# A minibinder interface with DNA polymerase III subunit psi

The target was the psi subunit of DNA polymerase III from Vibrionaceae, a component of the bacterial clamp loader. The starting binder was a helical miniprotein of 65 residues.

Target sequence, possibly a single domain: MLTDIQRLQAMGLSVWQLRHPELYGREQEVIQLPENCQLLLVCDDPLSEQDAWLFGNILKSMKLDADKARQLPHAALAALGDHYLVWCWYIGEPEVMIDGVRTLRSLPLAQMHDNPAAKRDLWRQICQYD

Starting binder sequence: GPGFTEAEIRYLAIAMPEKLPEDLDVELERRLSEARRSNPFAYRVYLAQYREAMKKRAERAARGQ

The site on the target comprised a helix carrying E49, A52, W53, F55, N57, K60 and S61, the segments flanking it, and a second helix carrying K119, R120 and W123. Binder helix 1 lay against target S61 and W123, while helix 3 stretched from target R70 across A66 and F55 to W53.

All structures were computed, and every effect on binding came from a model's assessment of the predicted interface, without measurement. At each step, a script made one or two swaps in the best design so far, called the baseline.

## Binder helices 1 and 3

The first step, A13L, enlarged a helix 1 alanine that only grazed target N57 and S61. The variant ranked lower and was set aside. The leucine found no stable partner, and the salt bridges from binder E6 to target K63 and from binder R10 to target D130 disappeared. In this background, the extra bulk may have unseated helix 1.

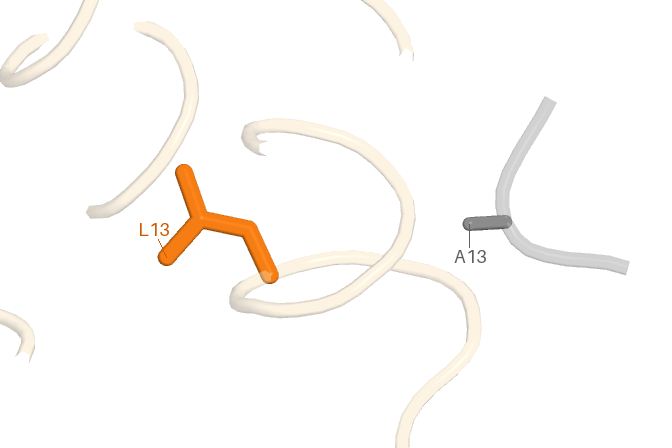
The binder swap A13L, with the old binder laid onto the new pose; old side chains are gray, new ones orange, and target residues, where close enough to be drawn, blue. In every panel, a dashed line is a polar contact in that particular model; the discussion ignores those that don't recur across predictions.

The same substitution in helix 3, A48L, replaced an alanine nestled against target E49, A52 and W53. It was predicted to be severely damaging. The binder could no longer be placed with confidence, so there were no new contacts to interpret. A plausible explanation is that the helices approached too closely here to admit leucine.

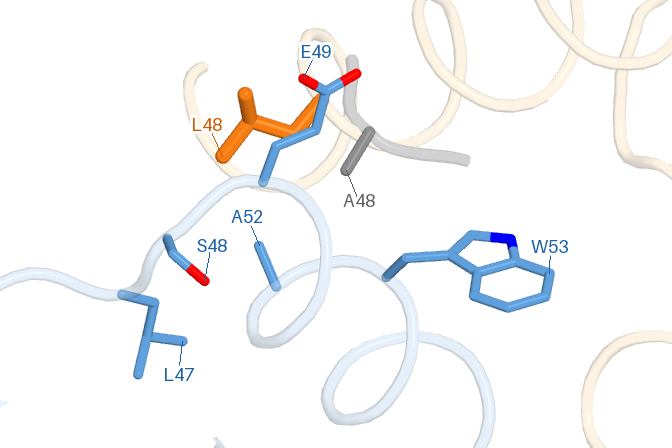
The binder swap A48L beside target L47, S48, E49, A52 and W53.

Next, A15M altered a helix 1 residue whose contact was a hydrogen bond from its backbone to target K119. This design ranked higher and became the baseline. The methionine lay against target K119 and R120. Both have long hydrocarbon stems beneath their charged tips, which a flexible, nonpolar side chain could probably cover better than alanine.

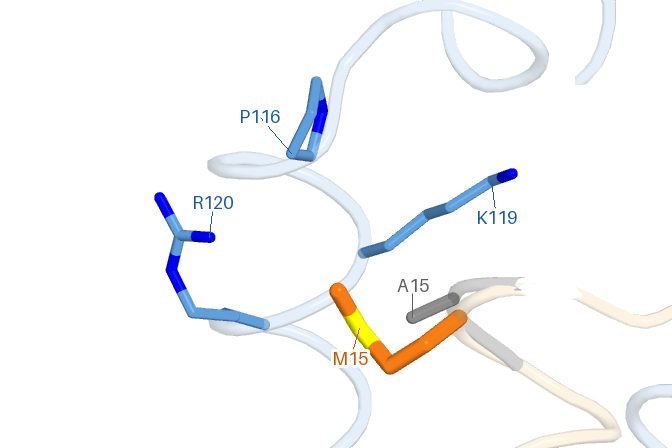
The binder swap A15M with target P116, K119 and R120.

The fourth step combined M15Y, at the position now touching target K119 and R120, with V45M, where a helix 3 valine rested on target F55 and A66. The pair ranked far below the baseline. Tyrosine kept both partners and hydrogen-bonded to the R120 backbone, while binder M45 additionally reached target L47 and A52. However, binder I14 lost target I58 and S61, and binder A48 lost target E49. Local gains apparently came at the expense of neighboring packing, although neither swap could be blamed individually.

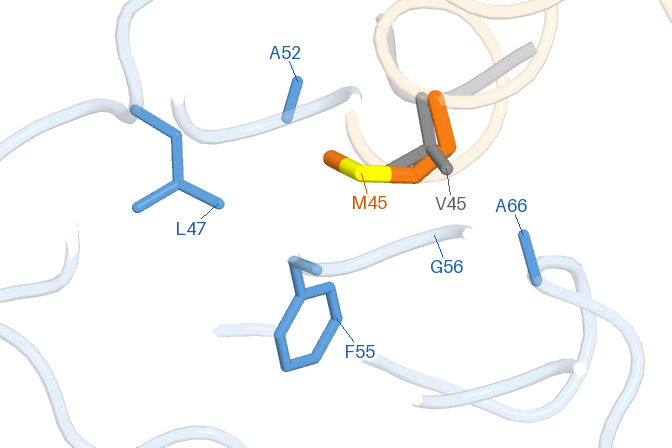
The binder swap V45M among target L47, A52, F55, G56 and A66.

## The target's tryptophans and L47 loop

In helix 3, E52A shortened a glutamate that leaned on target W53. The change was predicted to be roughly neutral, and the baseline was retained. Alanine scarcely reached the ring, which suggested that the glutamate's contact had contributed little.

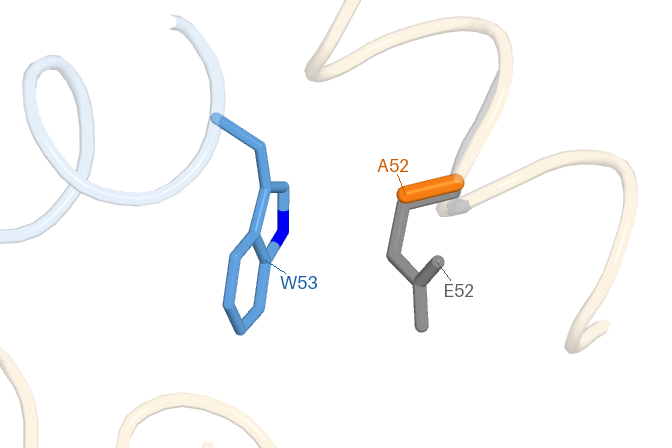
The binder swap E52A next to target W53.

The swap I14W concerned a helix 1 isoleucine seated among target I58, S61, K119 and W123. The resulting design ranked much lower. Tryptophan reached target L122 but gave up S61, and in helix 3, binder Y46 ceased to pack against target D65. The large, rigid ring probably could not occupy this recess without disturbing the wider fit.

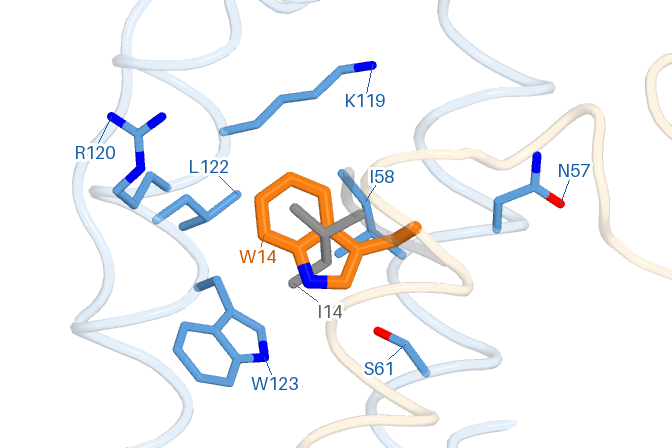
The binder swap I14W amid target I58, S61, K119, L122 and W123.

With R44A, helix 3 gave up an arginine that hydrogen-bonded to the backbone of target L47. The swap was predicted to be tolerated, with no clear gain, and was not carried forward. Alanine made only a glancing contact with target A52. The hydrogen bond thus seemed dispensable, as is common when water can substitute.

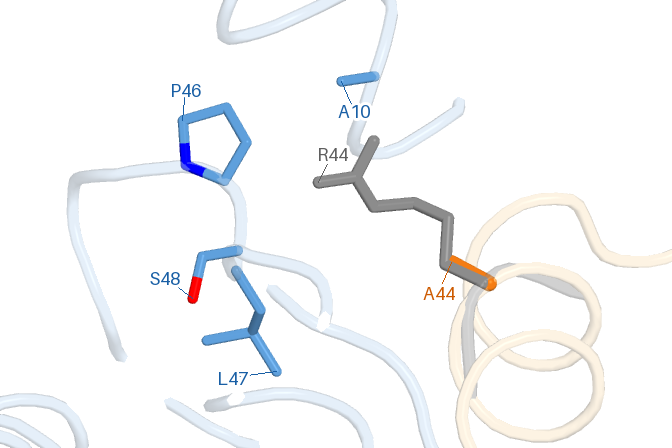
The binder swap R44A near target A10, P46, L47 and S48.

The following step paired R44F, at the same arginine, with P17Y, at a loop proline that touched target W53 and N57. Together they were predicted to be highly damaging. Phenylalanine met target L47, S48 and A52, but tyrosine had no lasting contact. The binder shifted, separating its E6 from target K63 and its R10 from target S61. Either the loss of proline's rigidity or the new ring at position 44 might have caused the movement.

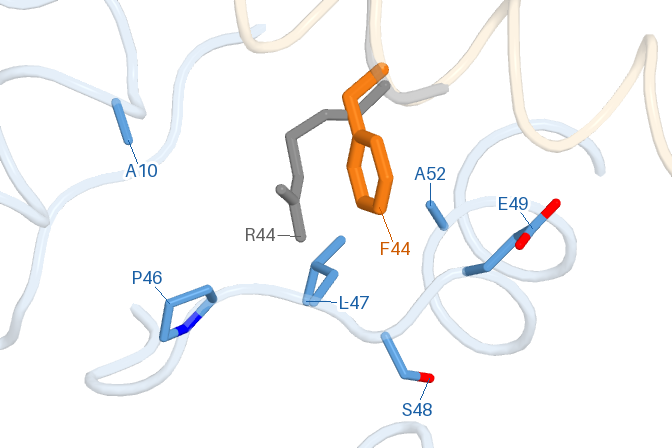
The binder swap R44F alongside target P46, L47, S48, E49 and A52.

## The target surface around K60

The ninth step applied A13L and E52Y to the baseline carrying M15. Binder A13 had lightly brushed target N57, I58, K60 and S61, and binder E52 had rested on target W53. The combination was predicted to be advantageous, and both swaps entered the baseline. Leucine now packed against N57, K60 and S61, while tyrosine offered W53 an aromatic partner. Binder D25 gained a salt bridge to target K60 and binder Q49 reached W53, although binder P17 and N39 lost some contacts.

Since A13L had ranked lower in the starting design, its effect appeared to depend on context. Binder M15, Y52 or both may have supported a pose that accommodated leucine, but this step did not separate their contributions.

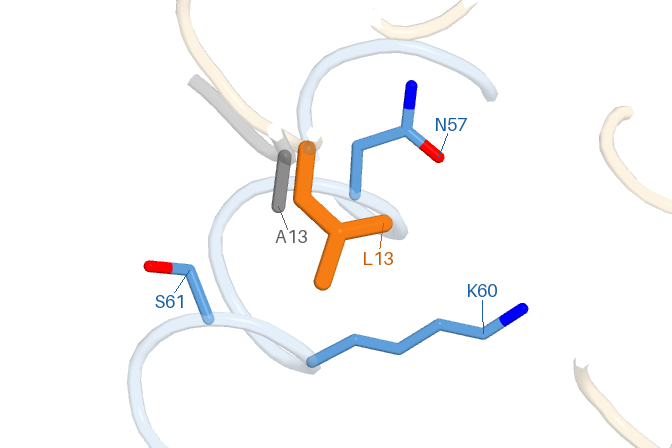
The binder swap A13L with target N57, K60 and S61.

L13N then placed a polar side chain of similar size where leucine had covered target N57, K60 and S61. It ranked below the baseline. Asparagine retained only K60, and binder D25 lost its salt bridge to that lysine, although binder N39 recovered its earlier contacts. The leucine's nonpolar surface may have both covered this patch and helped to position the lysine.

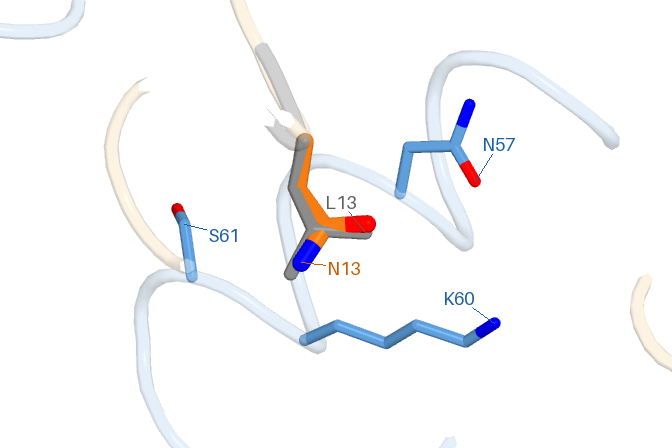
The binder swap L13N facing target N57, K60 and S61.

A related swap, L13D, exchanged the leucine on that patch for a negatively charged residue. This variant ranked far lower. Aspartate formed no persistent contact, even with target K60, and the bridge from binder E6 to target K63 was lost. Stripping water from a short carboxylate is costly, which could explain why a nearby lysine was not enough to favor it.

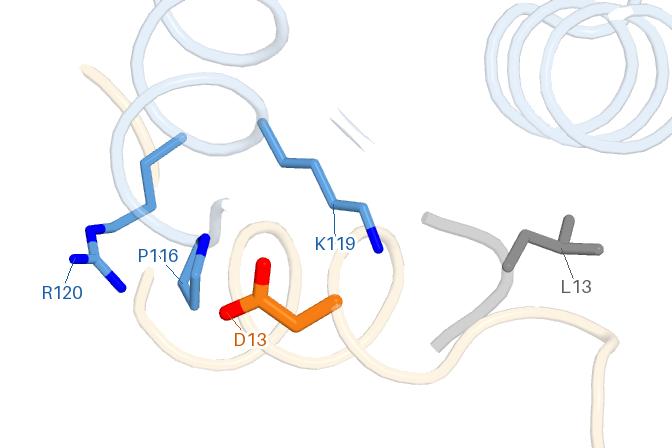
The binder swap L13D, with the old binder laid onto the new pose and target P116, K119 and R120 drawn.

## Charged and aromatic contacts

R10Y and D25A were introduced together. The helix 1 arginine had packed against target S61 and W123, hydrogen-bonded with S61 and paired with D130, while the loop aspartate had paired with target K60. The predicted damage was large. Neither replacement engaged the target steadily, and binder E6, Y11 and L13 also lost contacts. The arginine's combination of reach and charge may have secured helix 1, but its role could not be separated from that of the aspartate.

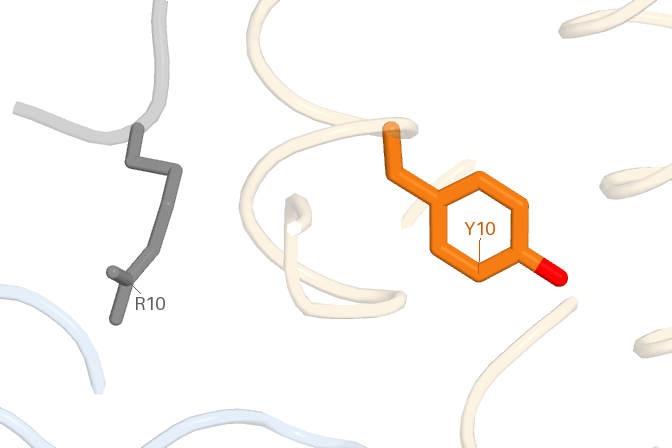
The binder swap R10Y, with the old binder laid onto the new pose and no target residue near enough to draw.

Another step combined F41G and Y46F in helix 3. Binder F41 had lain against target F55, A69, R70 and Q71. Binder Y46 had touched target D65 and A66 and hydrogen-bonded to D65 and the D67 backbone. The design fell far down the ranking, and no reliable placement emerged. Glycine removed an aromatic ring and tends to destabilize helices, whereas phenylalanine lacked the hydrogen-bonding hydroxyl. Either loss could have mattered.

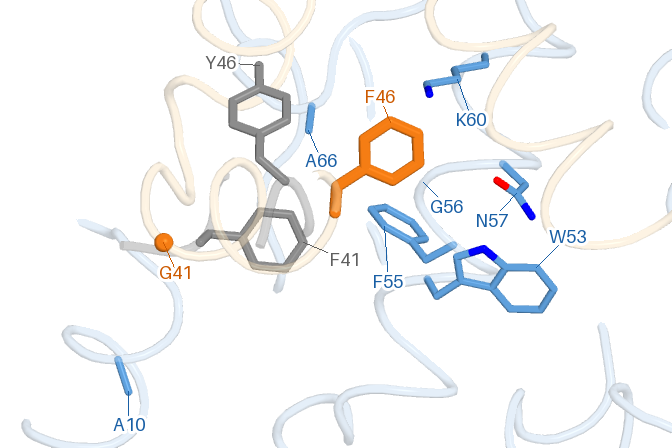
The binder swaps F41G and Y46F, laid onto the earlier design's pose, with target residues including W53, F55, K60 and A66.

In helix 1, E6D shortened the glutamate that paired with target K63, and Y11R simultaneously replaced the tyrosine lying on target W123. This pair was predicted to be strongly damaging. Neither new residue held a contact, and the binder moved, drawing its R10 away from target S61. Aspartate may have lacked the necessary reach, or arginine may have been unsuited to the neighborhood of target K119 and R120.

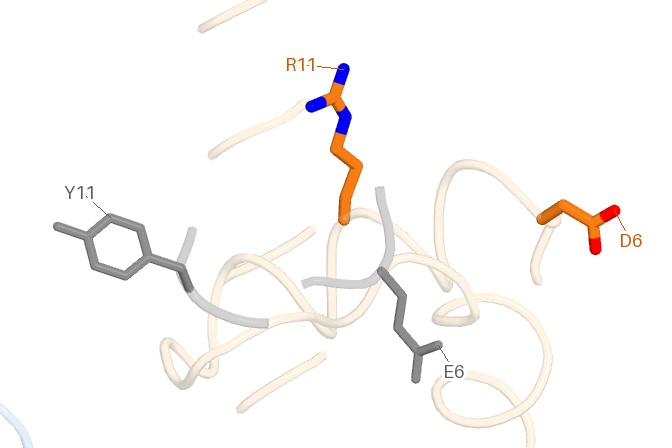
The binder swaps Y11R and E6D, with the old binder laid onto the new pose and no target residue within drawing range.

## Helix 3 opposite target W53

A48L was applied again, now in the baseline containing L13, M15 and Y52, where the alanine still touched target E49, A52 and W53. It ranked much lower. This time leucine could be located, against target L47, S48, E49 and A52, but both it and binder P17 lacked packing against W53. Similar outcomes in two backgrounds supported the inference that space here was limited.

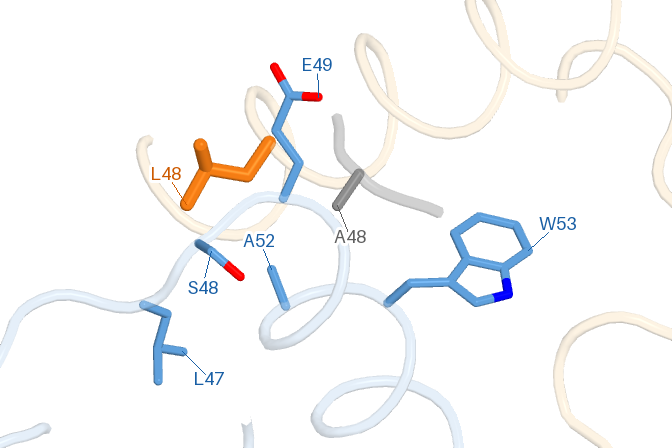
The binder swap A48L in the later background, with target L47, S48, E49, A52 and W53.

At the adjacent position, Q49Y replaced a glutamine that lay against target W53 and G56 and hydrogen-bonded to N57 and the G56 backbone. The swap was predicted to be damaging. Tyrosine merely skimmed target W53, N57 and K60, and binder D25 lost its salt bridge. The rigid ring probably could not reproduce the hydrogen bonds of the flexible amide.

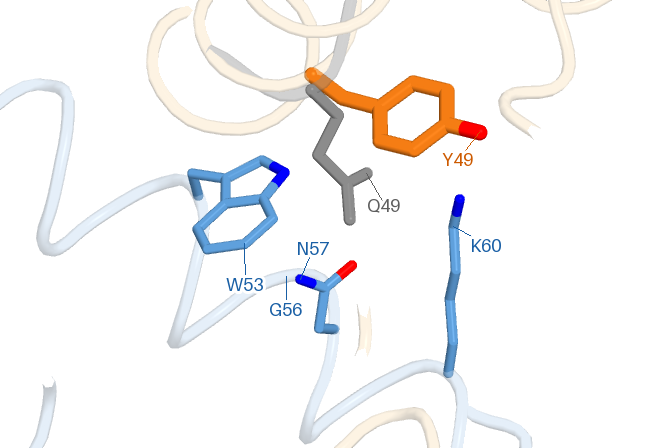
The binder swap Q49Y beside target W53, G56, N57 and K60.

## The interface as a whole

The best design came from the ninth step and carried A13L, A15M and E52Y. It ranked far higher than the starting binder, and its interface was predicted with confidence.

Final binder sequence: GPGFTEAEIRYLLIMMPEKLPEDLDVELERRLSEARRSNPFAYRVYLAQYRYAMKKRAERAARGQ

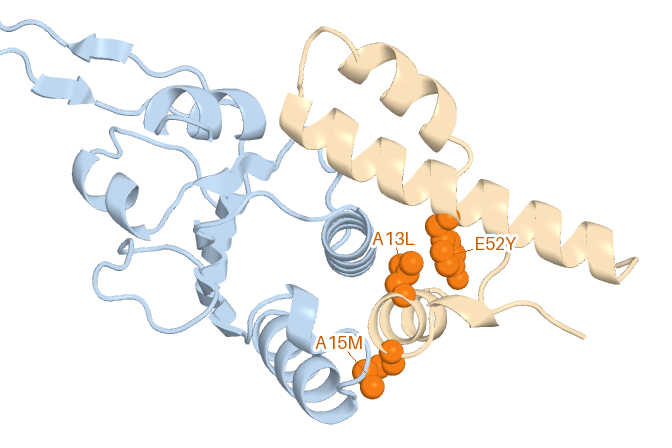
The final complex, with the target pale blue, the binder pale orange and the side chains introduced by A13L, A15M and E52Y as orange spheres.

On binder helix 1, the predictions favored nonpolar side chains of moderate size: M15 against target P116, K119 and R120, I14 between target I58 and W123, and L13 over target N57, K60 and S61. Leucine was favored only in the design that also held M15 and Y52. Around these, binder E6, R10, D25 and R31 paired with target K63, D130, K60 and D65, respectively, and binder Y11 covered target W123. Support for keeping E6, R10, Y11 and D25 came from paired swaps, while R31 went untested.

On helix 3, the predictions favored a small residue at 48 and a hydrogen-bonding glutamine at 49. The preferred design also placed Y52 on target W53, F41 and V45 on target F55, and Y46 on the target's D65 loop, although their individual contributions were not isolated. Binder R44 and the original E52 each tolerated alanine.

The predictions argued against asparagine or aspartate at 13, tryptophan at 14, leucine at 48 and tyrosine at 49, and against the pairs M15Y with V45M and P17Y with R44F. Larger side chains often reached new target residues yet ranked lower, so added bulk appeared useful only where both contact helices could remain seated.